# Substitutions in a minibinder against a helix-turn-helix domain protein

The target was a helix-turn-helix domain protein from Planctomycetaceae.

Target sequence: MHSMNNDLKTYDTDQLARALGCSSRHIANMDADGLLPAPIRLGRLKRWPISQIDNWMNAGSPSRKEWEASQ

Starting binder sequence: SSSEEEIAILVALFQEALEENGISPQDEDIISIFQWMIRQGGTDEQLEEFIKEVRRDPRRAKRIARRAKREPGYTLEQFLEDLRS

The predicted pose of the binder on its target:
């Protein structure tokens, strides 16, 4: 299936899992537990801006609450 | 700005959802009303409701979408009422 929006620099769940070196199930668990930046979401579909993930990692991978407070 | 990037990402997700449901992801009327709903402060639940209505009856959803483009002052509340009726 062709991507309909190829100019956006985002991770989906599988891409984020690869970027972080973990399983997609683990990403879903981290999201549910507030251990990642909040995704942009529509129903079950989730995306994270790559720049936000990079900045979040550079900040020491804080909790969602800590990350949002620092933004 | 980061809010324009967030809107663009959300529109891309909406287009993916349309495609998963066998609906053209490039329908300008449908996309325009989705963007309008986002700008009106539409919640995830309201955006999902619109997707369900497009899936159920795309011709009707397009007619309602065209009304929103045509009528200044058309509110999100009026739009949701029209979708549900």
């Amino acid at each position: 299936m062709h991507s309909m929006n190829n100019d956006l620099k985002t991770y989906d769940t599988d891409q984020l899992a690869r970027a972080l070196g973990c399983s997609s199930r683990h990403i879903a668990n981290m999201d549910a537990d507030g251990l990642l930046p909040a995704p942009i979401r529509l129903g079950r579909l989730k995306r994270w801006p790559i720049s936000q993930i990079d900045n979040w990692m550079n900040a020491g991978s804080p909790s969602r609450k800590e990350w949002e407070a620092s933004q | 700005s980061s809010s324009e990037e967030e809107i663009a990402i959300l529109v891309a997700l909406f287009q993916e959802a349309l495609e998963e449901n066998g609906i053209s992801p490039q329908d300008e009327d449908i996309i325009s009303i989705f963007q309008w709903m986002i700008r009106q402060g539409g919640t995830d639940e309201q955006l999902e409701e619109f997707i369900k209505e497009v899936r159920r009856d795309p011709r009707r959803a397009k007619r309602i979408a065209r009304r929103a483009k045509r009528e200044p002052g058309y509110t999100l509340e009026q739009f949701l009422e029209d979708l549900r009726s």

All structures and outcomes described here were computational predictions, and none was verified experimentally.

## E6A+A8M+I9V

The first candidate altered helix 1 of the starting binder, which served as the initial reference. Binder E6 had rested on target I40, A8 had grazed target L8, and I9 had nestled among target L8, T10, I40 and R47. Together, the substitutions greatly decreased predicted affinity for the target. The binder could no longer be placed reliably. Shortening the well-surrounded I9 may have loosened the packing, although its effect was not isolated.

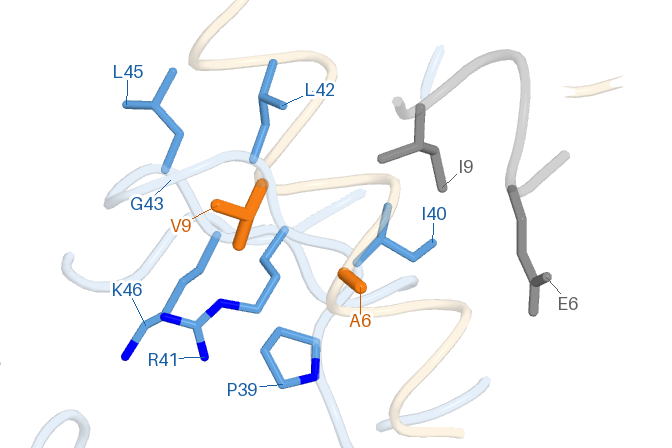
I9V and E6A overlaid on the earlier pose near target I40, R41 and L42, with old side chains gray, new ones orange and target residues blue. Each close-up shows one of several predicted models, with close polar atoms joined by dashes; a bond that most other predictions lack is treated as absent in the text.

## E5K+E16L+P25L

In binder helix 1, E5 had brushed target P49, while E16 had lain against target L45 and formed a salt bridge with target R47. Binder loop residue P25 had contacted target M4. This candidate was predicted to be a large regression from the reference, and no dependable binding arrangement emerged. Removing the negative charge opposite R47 was one plausible cause among the three changes.

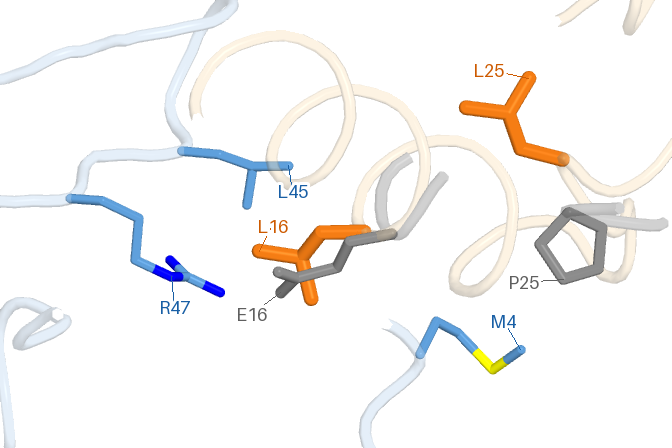
E16L and P25L overlaid on the earlier pose, with target M4, L45 and R47.

## S2P

S2, in the binder's N-terminal loop, had made no persistent contact with the target. The proline variant was predicted to bind more strongly and became the reference. P2 also stayed off the target, but binder D44 gained a hydrogen bond to the backbone of target G43. Proline restricts backbone motion and may have steadied the start of helix 1; local contacts did not explain the gain.

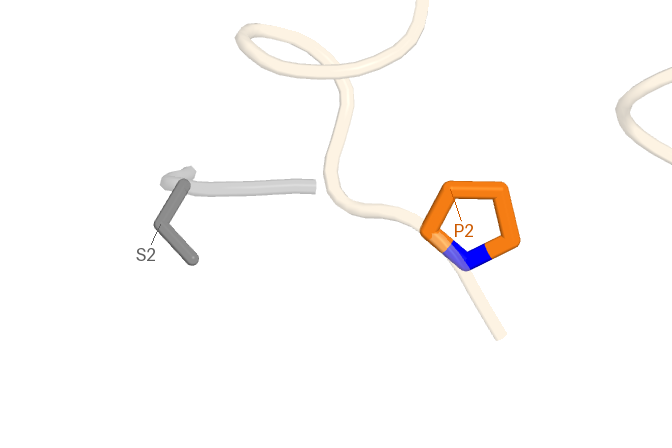
S2P, with the old binder overlaid on the new pose and no target residue close enough to draw.

## E16Q+F34Y+E48G

Binder E16 had engaged target L45 and R47, F34 in helix 2 had leaned on target L42, and E48 in helix 3 had rested against target G43. The combined change sharply lowered predicted affinity and left the binder's placement uncertain. Glutamine cannot form a salt bridge, tyrosine adds a polar hydroxyl, and glycine tends to destabilize helices, so any of the three could have contributed.

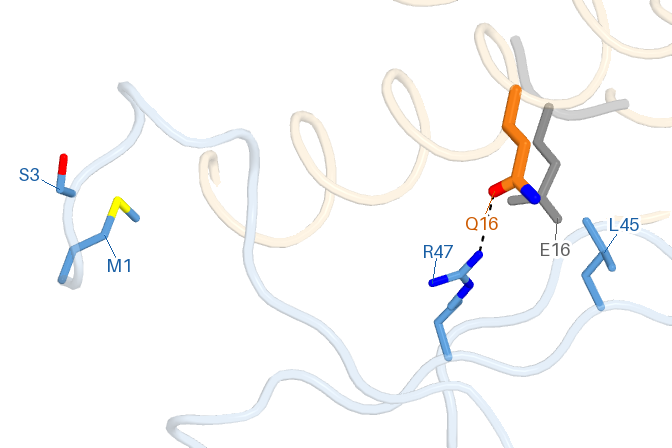
E16Q with target M1, S3, L45 and R47.

## E48D

This substitution shortened binder E48, which had lain against the target loop residue G43, while keeping its charge. The computed outcome was a regression from the reference. D48 scarcely reached G43, and the binder also lost the packing of A12 on target N5, the salt bridge from E20 to target R44, and the hydrogen bond from D44 to target G43. With these neighbours, the shorter side chain apparently supported helix 3 less well against the loop.

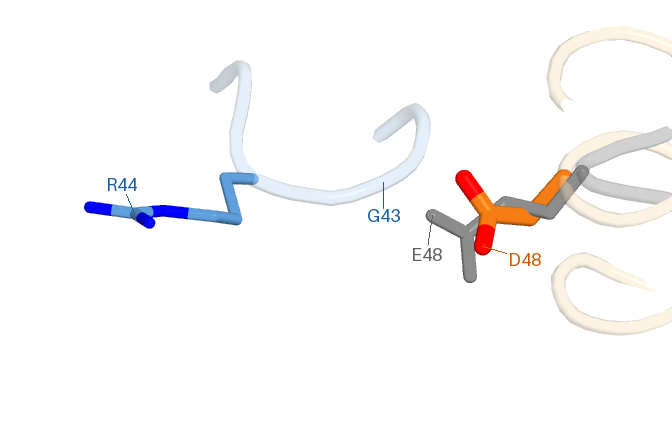
E48D with target G43 and R44.

## A17G

A17, in binder helix 1, had lightly touched target L45. The glycine variant was expected to bind less strongly than the reference. That touch disappeared, as did the links from binder E20 to target R44 and from binder D44 to target G43. Losing the methyl group probably removed a little packing and made the helix more flexible.

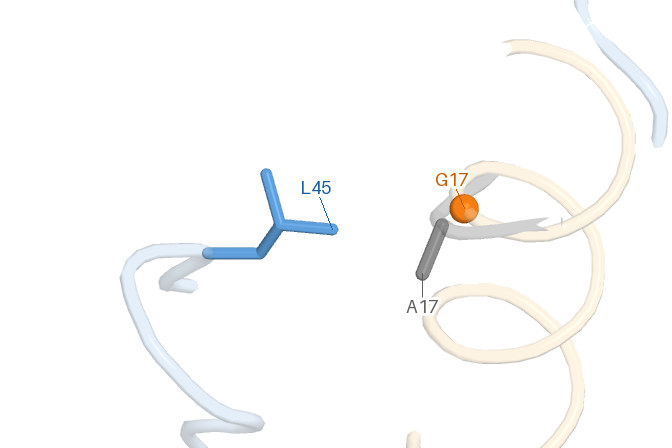
A17G beside target L45.

## A12S

Binder A12, also in helix 1, had sat against target N5. Changing it to serine did not appreciably alter predicted affinity, and the substitution was not retained. S12 made only a glancing contact with target L8, suggesting that the contact with N5 mattered little.

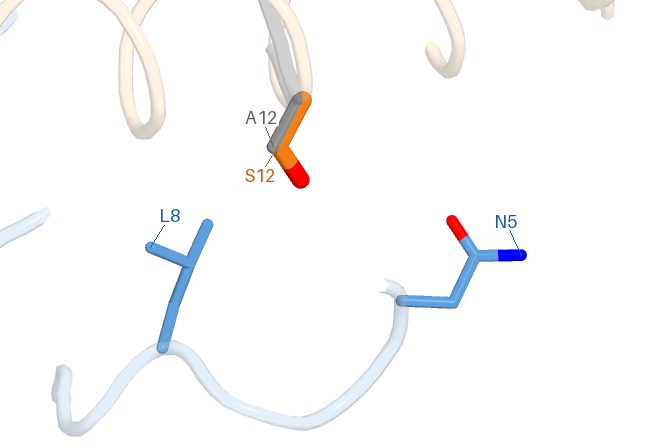
A12S with target N5 and L8.

## D44Q+E48D+I51L

These substitutions all lay in binder helix 3, where D44 had hydrogen-bonded to the backbone of target G43, E48 had rested on that glycine, and I51 had contacted target L42. The candidate was a predicted improvement and became the reference, with S2P carried forward.

Binder Q44 now lay along target R41 and hydrogen-bonded to its backbone, D48 bonded to the backbone of target G43, and L51 maintained the contact with target L42. Glutamine is longer than aspartate and can both donate and accept hydrogen bonds, which may suit the exposed backbone of a strand. Since E48D alone had been unfavorable, its effect was presumably changed or outweighed by its companions, though no single substitution could be credited.

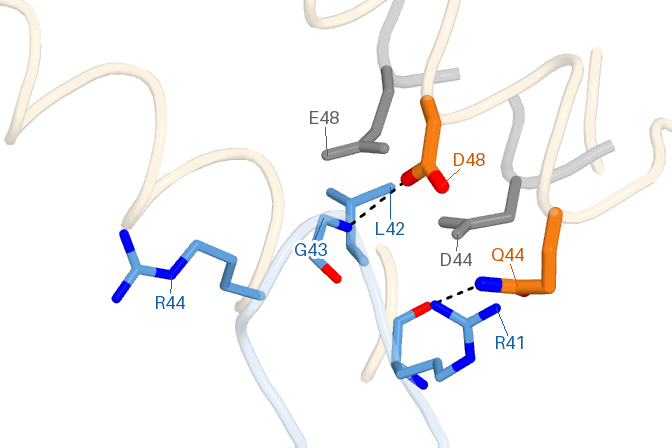
D44Q and E48D with target R41, L42, G43 and R44.

## Q44Y

Binder Q44 had packed against target R41 and bonded to its backbone. With tyrosine there, the variant was predicted to bind far less strongly than the reference. Y44 settled on target P39 and I40 instead. Although binder D48 gained contact with target L42, binder E6 lost target I40, and binder I9 lost target T10 and I40. The bulky ring seemed to compete with helix 1 for the same surface.

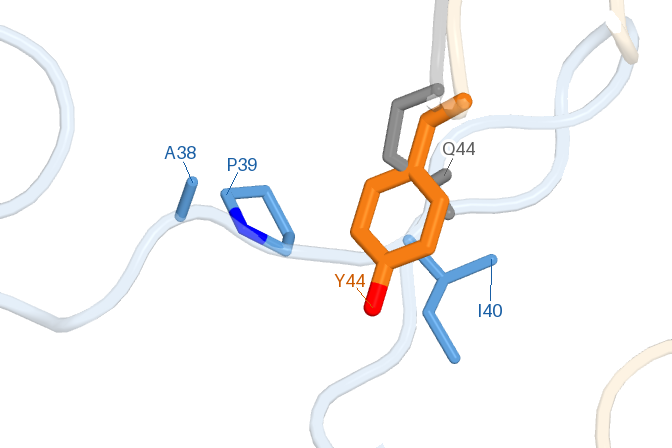
Q44Y near target A38, P39 and I40, with the old binder overlaid on the new pose.

## R70E

R70, in binder helix 4, had formed no lasting contact with the target. Reversing its charge left predicted affinity essentially unaltered, and the reference stood. E70 likewise found no partner, consistent with a position outside the interface.

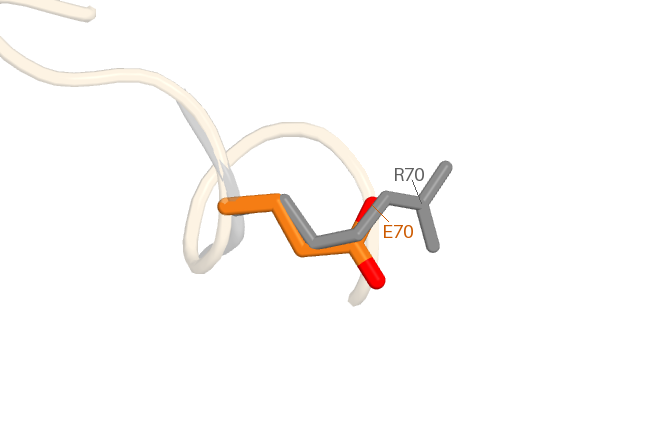
R70E, with no target residue near enough to be shown.

## A12S with the revised helix 3

In the current reference, binder A12 had only skimmed target L8. Serine produced no real predicted change from the reference and was not adopted. S12 kept the marginal contact, while binder Q44 lost its hydrogen bond to target R41, which suggested that this bond was not indispensable.

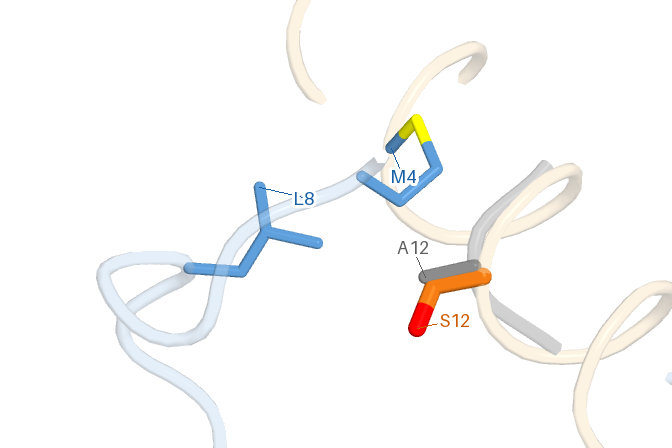
A12S with target M4 and L8.

## Q15E

Q15, in binder helix 1, had rested against target M4. The glutamate variant was predicted to bind about as strongly as the reference, which was kept. E15 preserved the contact, probably because the two side chains are similar in shape. Binder R55 also came near the like-charged target R44, without an evident net cost.

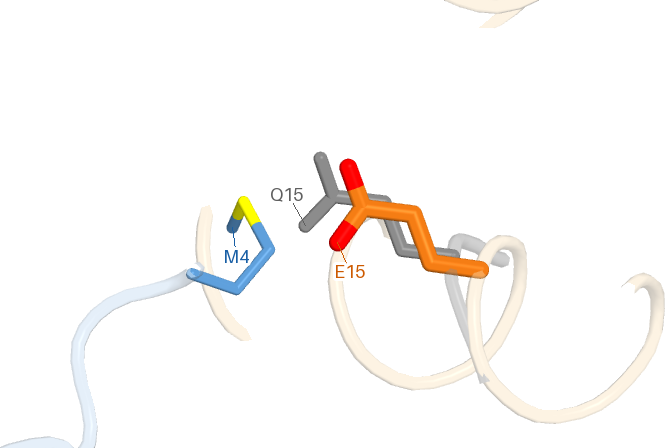
Q15E beside target M4.

## E5V+E16I+E19F

Three glutamates of binder helix 1 became hydrophobic. E5 and E19 had grazed target P49 and M4, respectively, and E16 had engaged target L45 and R47. The change greatly decreased computed affinity. V5 had no stable partner, F19 reached target M1, and I16 still met target L45 but offered no salt bridge. The lost charge pair was a likely contributor, as in the earlier combinations that replaced E16.

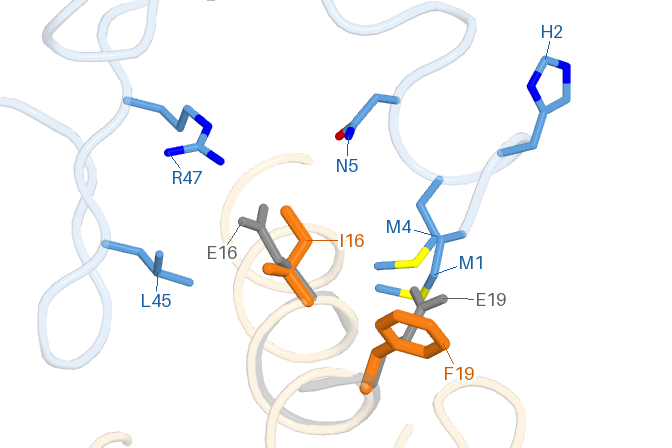
E16I and E19F with target M1, M4, L45 and R47.

## L47F

L47, in binder helix 3, had made slight contact with target L42. Phenylalanine was predicted to be a step back from the reference. The larger ring still only brushed L42, so the contacts did not account for the decline; crowding within the binder was one possibility.

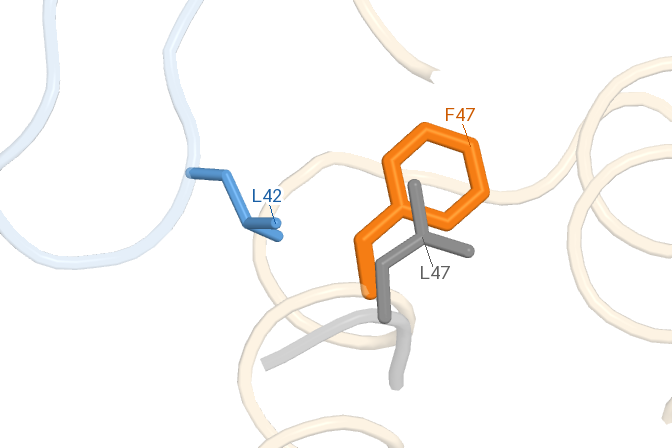
L47F beside target L42.

## K69R

K69, in binder helix 4, had not engaged the target consistently. The arginine variant was expected to bind about as well as the reference and was not carried forward. R69 also remained unengaged, as seemed reasonable for a charge-preserving exchange away from the interface.

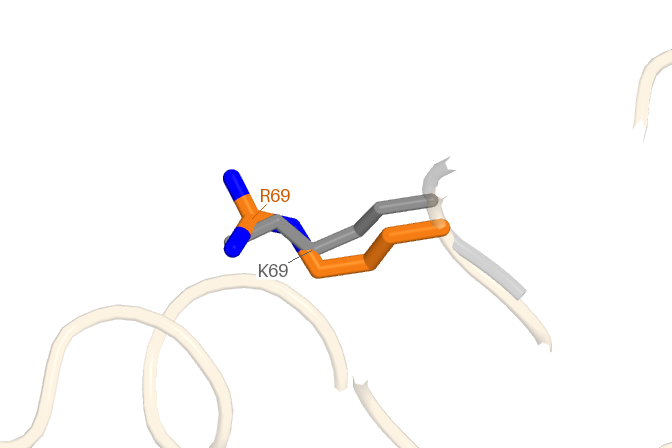
K69R, with no target residue within drawing distance.

## F34H

F34, in binder helix 2, had pressed against target L42. This single substitution greatly reduced predicted affinity. H34 made no sustained contact with the target. Histidine is smaller and more polar than phenylalanine, and probably could not supply the hydrophobic cover that binder F34 had given L42 alongside L13, F14 and L51.

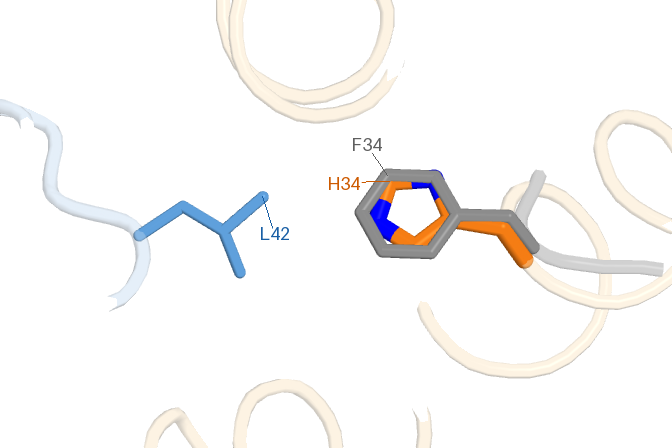
F34H beside target L42.

## A12G+Q26E+D48L

Binder A12 and the loop residue Q26 had lightly touched target L8 and M4, respectively, while D48 had bonded to the backbone of target G43. The prediction was a large regression from the reference. L48 packed against target L42 and G43, but G12 and E26 had no steady partners, and binder Q15 and P25 both lost target M4. Glycine may have loosened helix 1, although the three effects could not be separated.

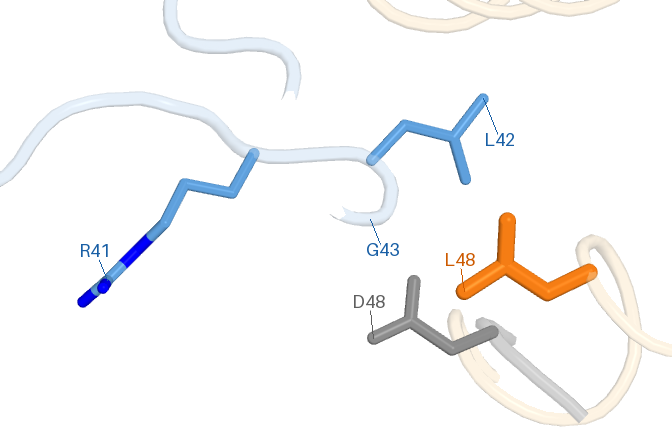
D48L with target R41, L42 and G43.

## D48I

Here binder D48, the hydrogen-bonding partner of target G43, was replaced alone. The variant's modelled binding was about as strong as that of the reference, which remained in place. I48 lay against target L42, and binder Q44 gained a hydrogen bond to the G43 backbone. Meanwhile, binder P25 lost target M4 and binder L51 lost target L42. Gains and losses apparently balanced, indicating that a hydrophobic residue at position 48 was not in itself harmful.

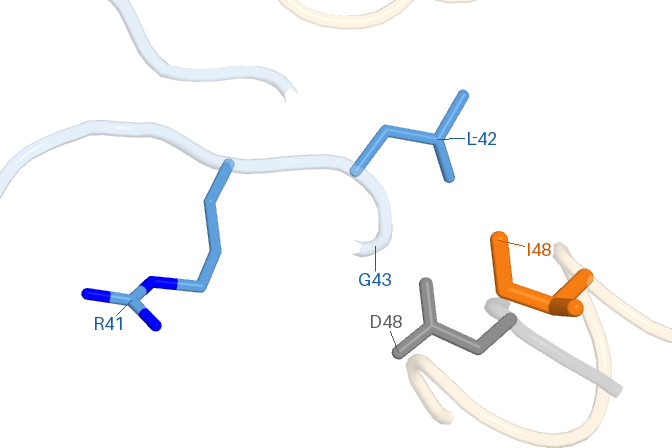
D48I with target R41, L42 and G43.

## E5S+I9W+E16F

In binder helix 1, E5 had skimmed target P49, I9 had fitted among target L8, T10, I40 and R47, and E16 had met target L45 and R47. The substitutions decreased predicted affinity by a wide margin.

The binder shifted on the target. S5 had no stable contact, W9 spread over target I40, R41, L42, L45, K46 and R47, and F16 moved to target I40 and P49. The salt bridge vanished, along with the contacts of binder E6 with target I40 and of binder Q15 and P25 with target M4. The large aromatic residues probably did not fit the original arrangement, and their new packing did not make up for its loss.

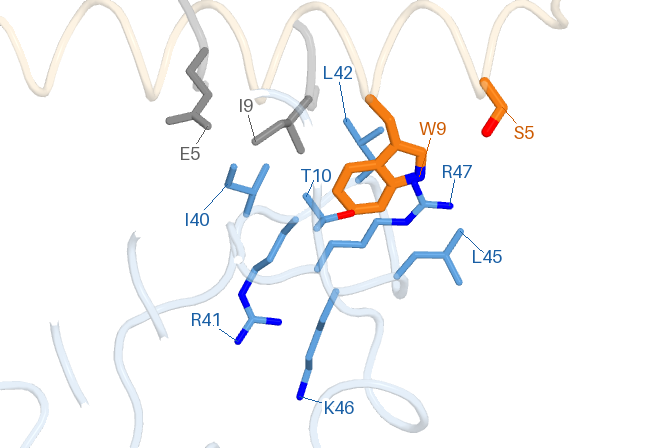
I9W and E5S with target T10, I40, L42, L45 and R47.

## The final design: S2P+D44Q+E48D+I51L

The best design overall carried S2P+D44Q+E48D+I51L. It was predicted to bind better than the starting binder, and its interface was modelled with confidence.

Final binder sequence: SPSEEEIAILVALFQEALEENGISPQDEDIISIFQWMIRQGGTQEQLDEFLKEVRRDPRRAKRIARRAKREPGYTLEQFLEDLRS

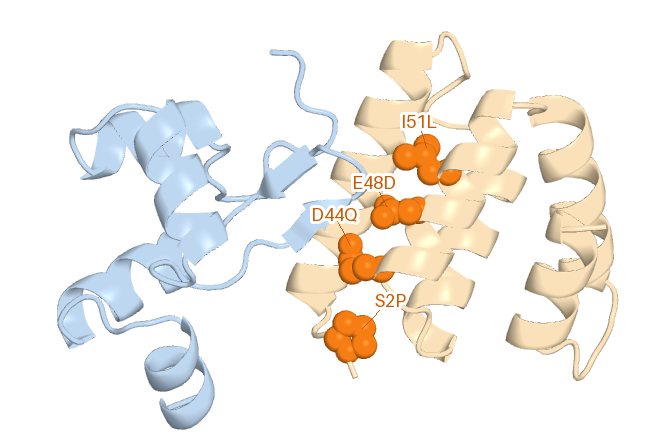
The whole final complex, with the target pale blue, the binder pale orange and side chains that differ from the start as orange spheres.

The predictions favored a binder that covered the hydrophobic target strand residues I40, L42 and L45 with closely fitting nonpolar side chains. Binder I9, L10 and L13 gathered around I40, assisted by E6, while binder L13, F14, F34 and L51 surrounded L42. Among these, phenylalanine at position 34 had the most direct support. Binder Q15 and P25 added contacts with target M4, and position 15 accepted glutamate as well.

Polar contacts bordered this patch. Glutamate appeared preferable at binder position 16, opposite target R47: every candidate lacking it fared far worse, although each carried other substitutions too. In helix 3, the predictions favored Q44, D48 and L51 as a set, with the first two bonding to the target backbone at R41 and G43. Isoleucine was also tolerated at position 48. Away from the interface, proline was favored at binder position 2, while the substitutions at 69 and 70 made little difference.

The predictions argued against a polar replacement such as histidine for binder F34, aromatic residues at positions 44 and 47, and glycine at position 17. With less certainty, since the evidence came from combinations, they also disfavored resizing binder I9, placing glycine elsewhere in the interface helices, and removing the charge of E16.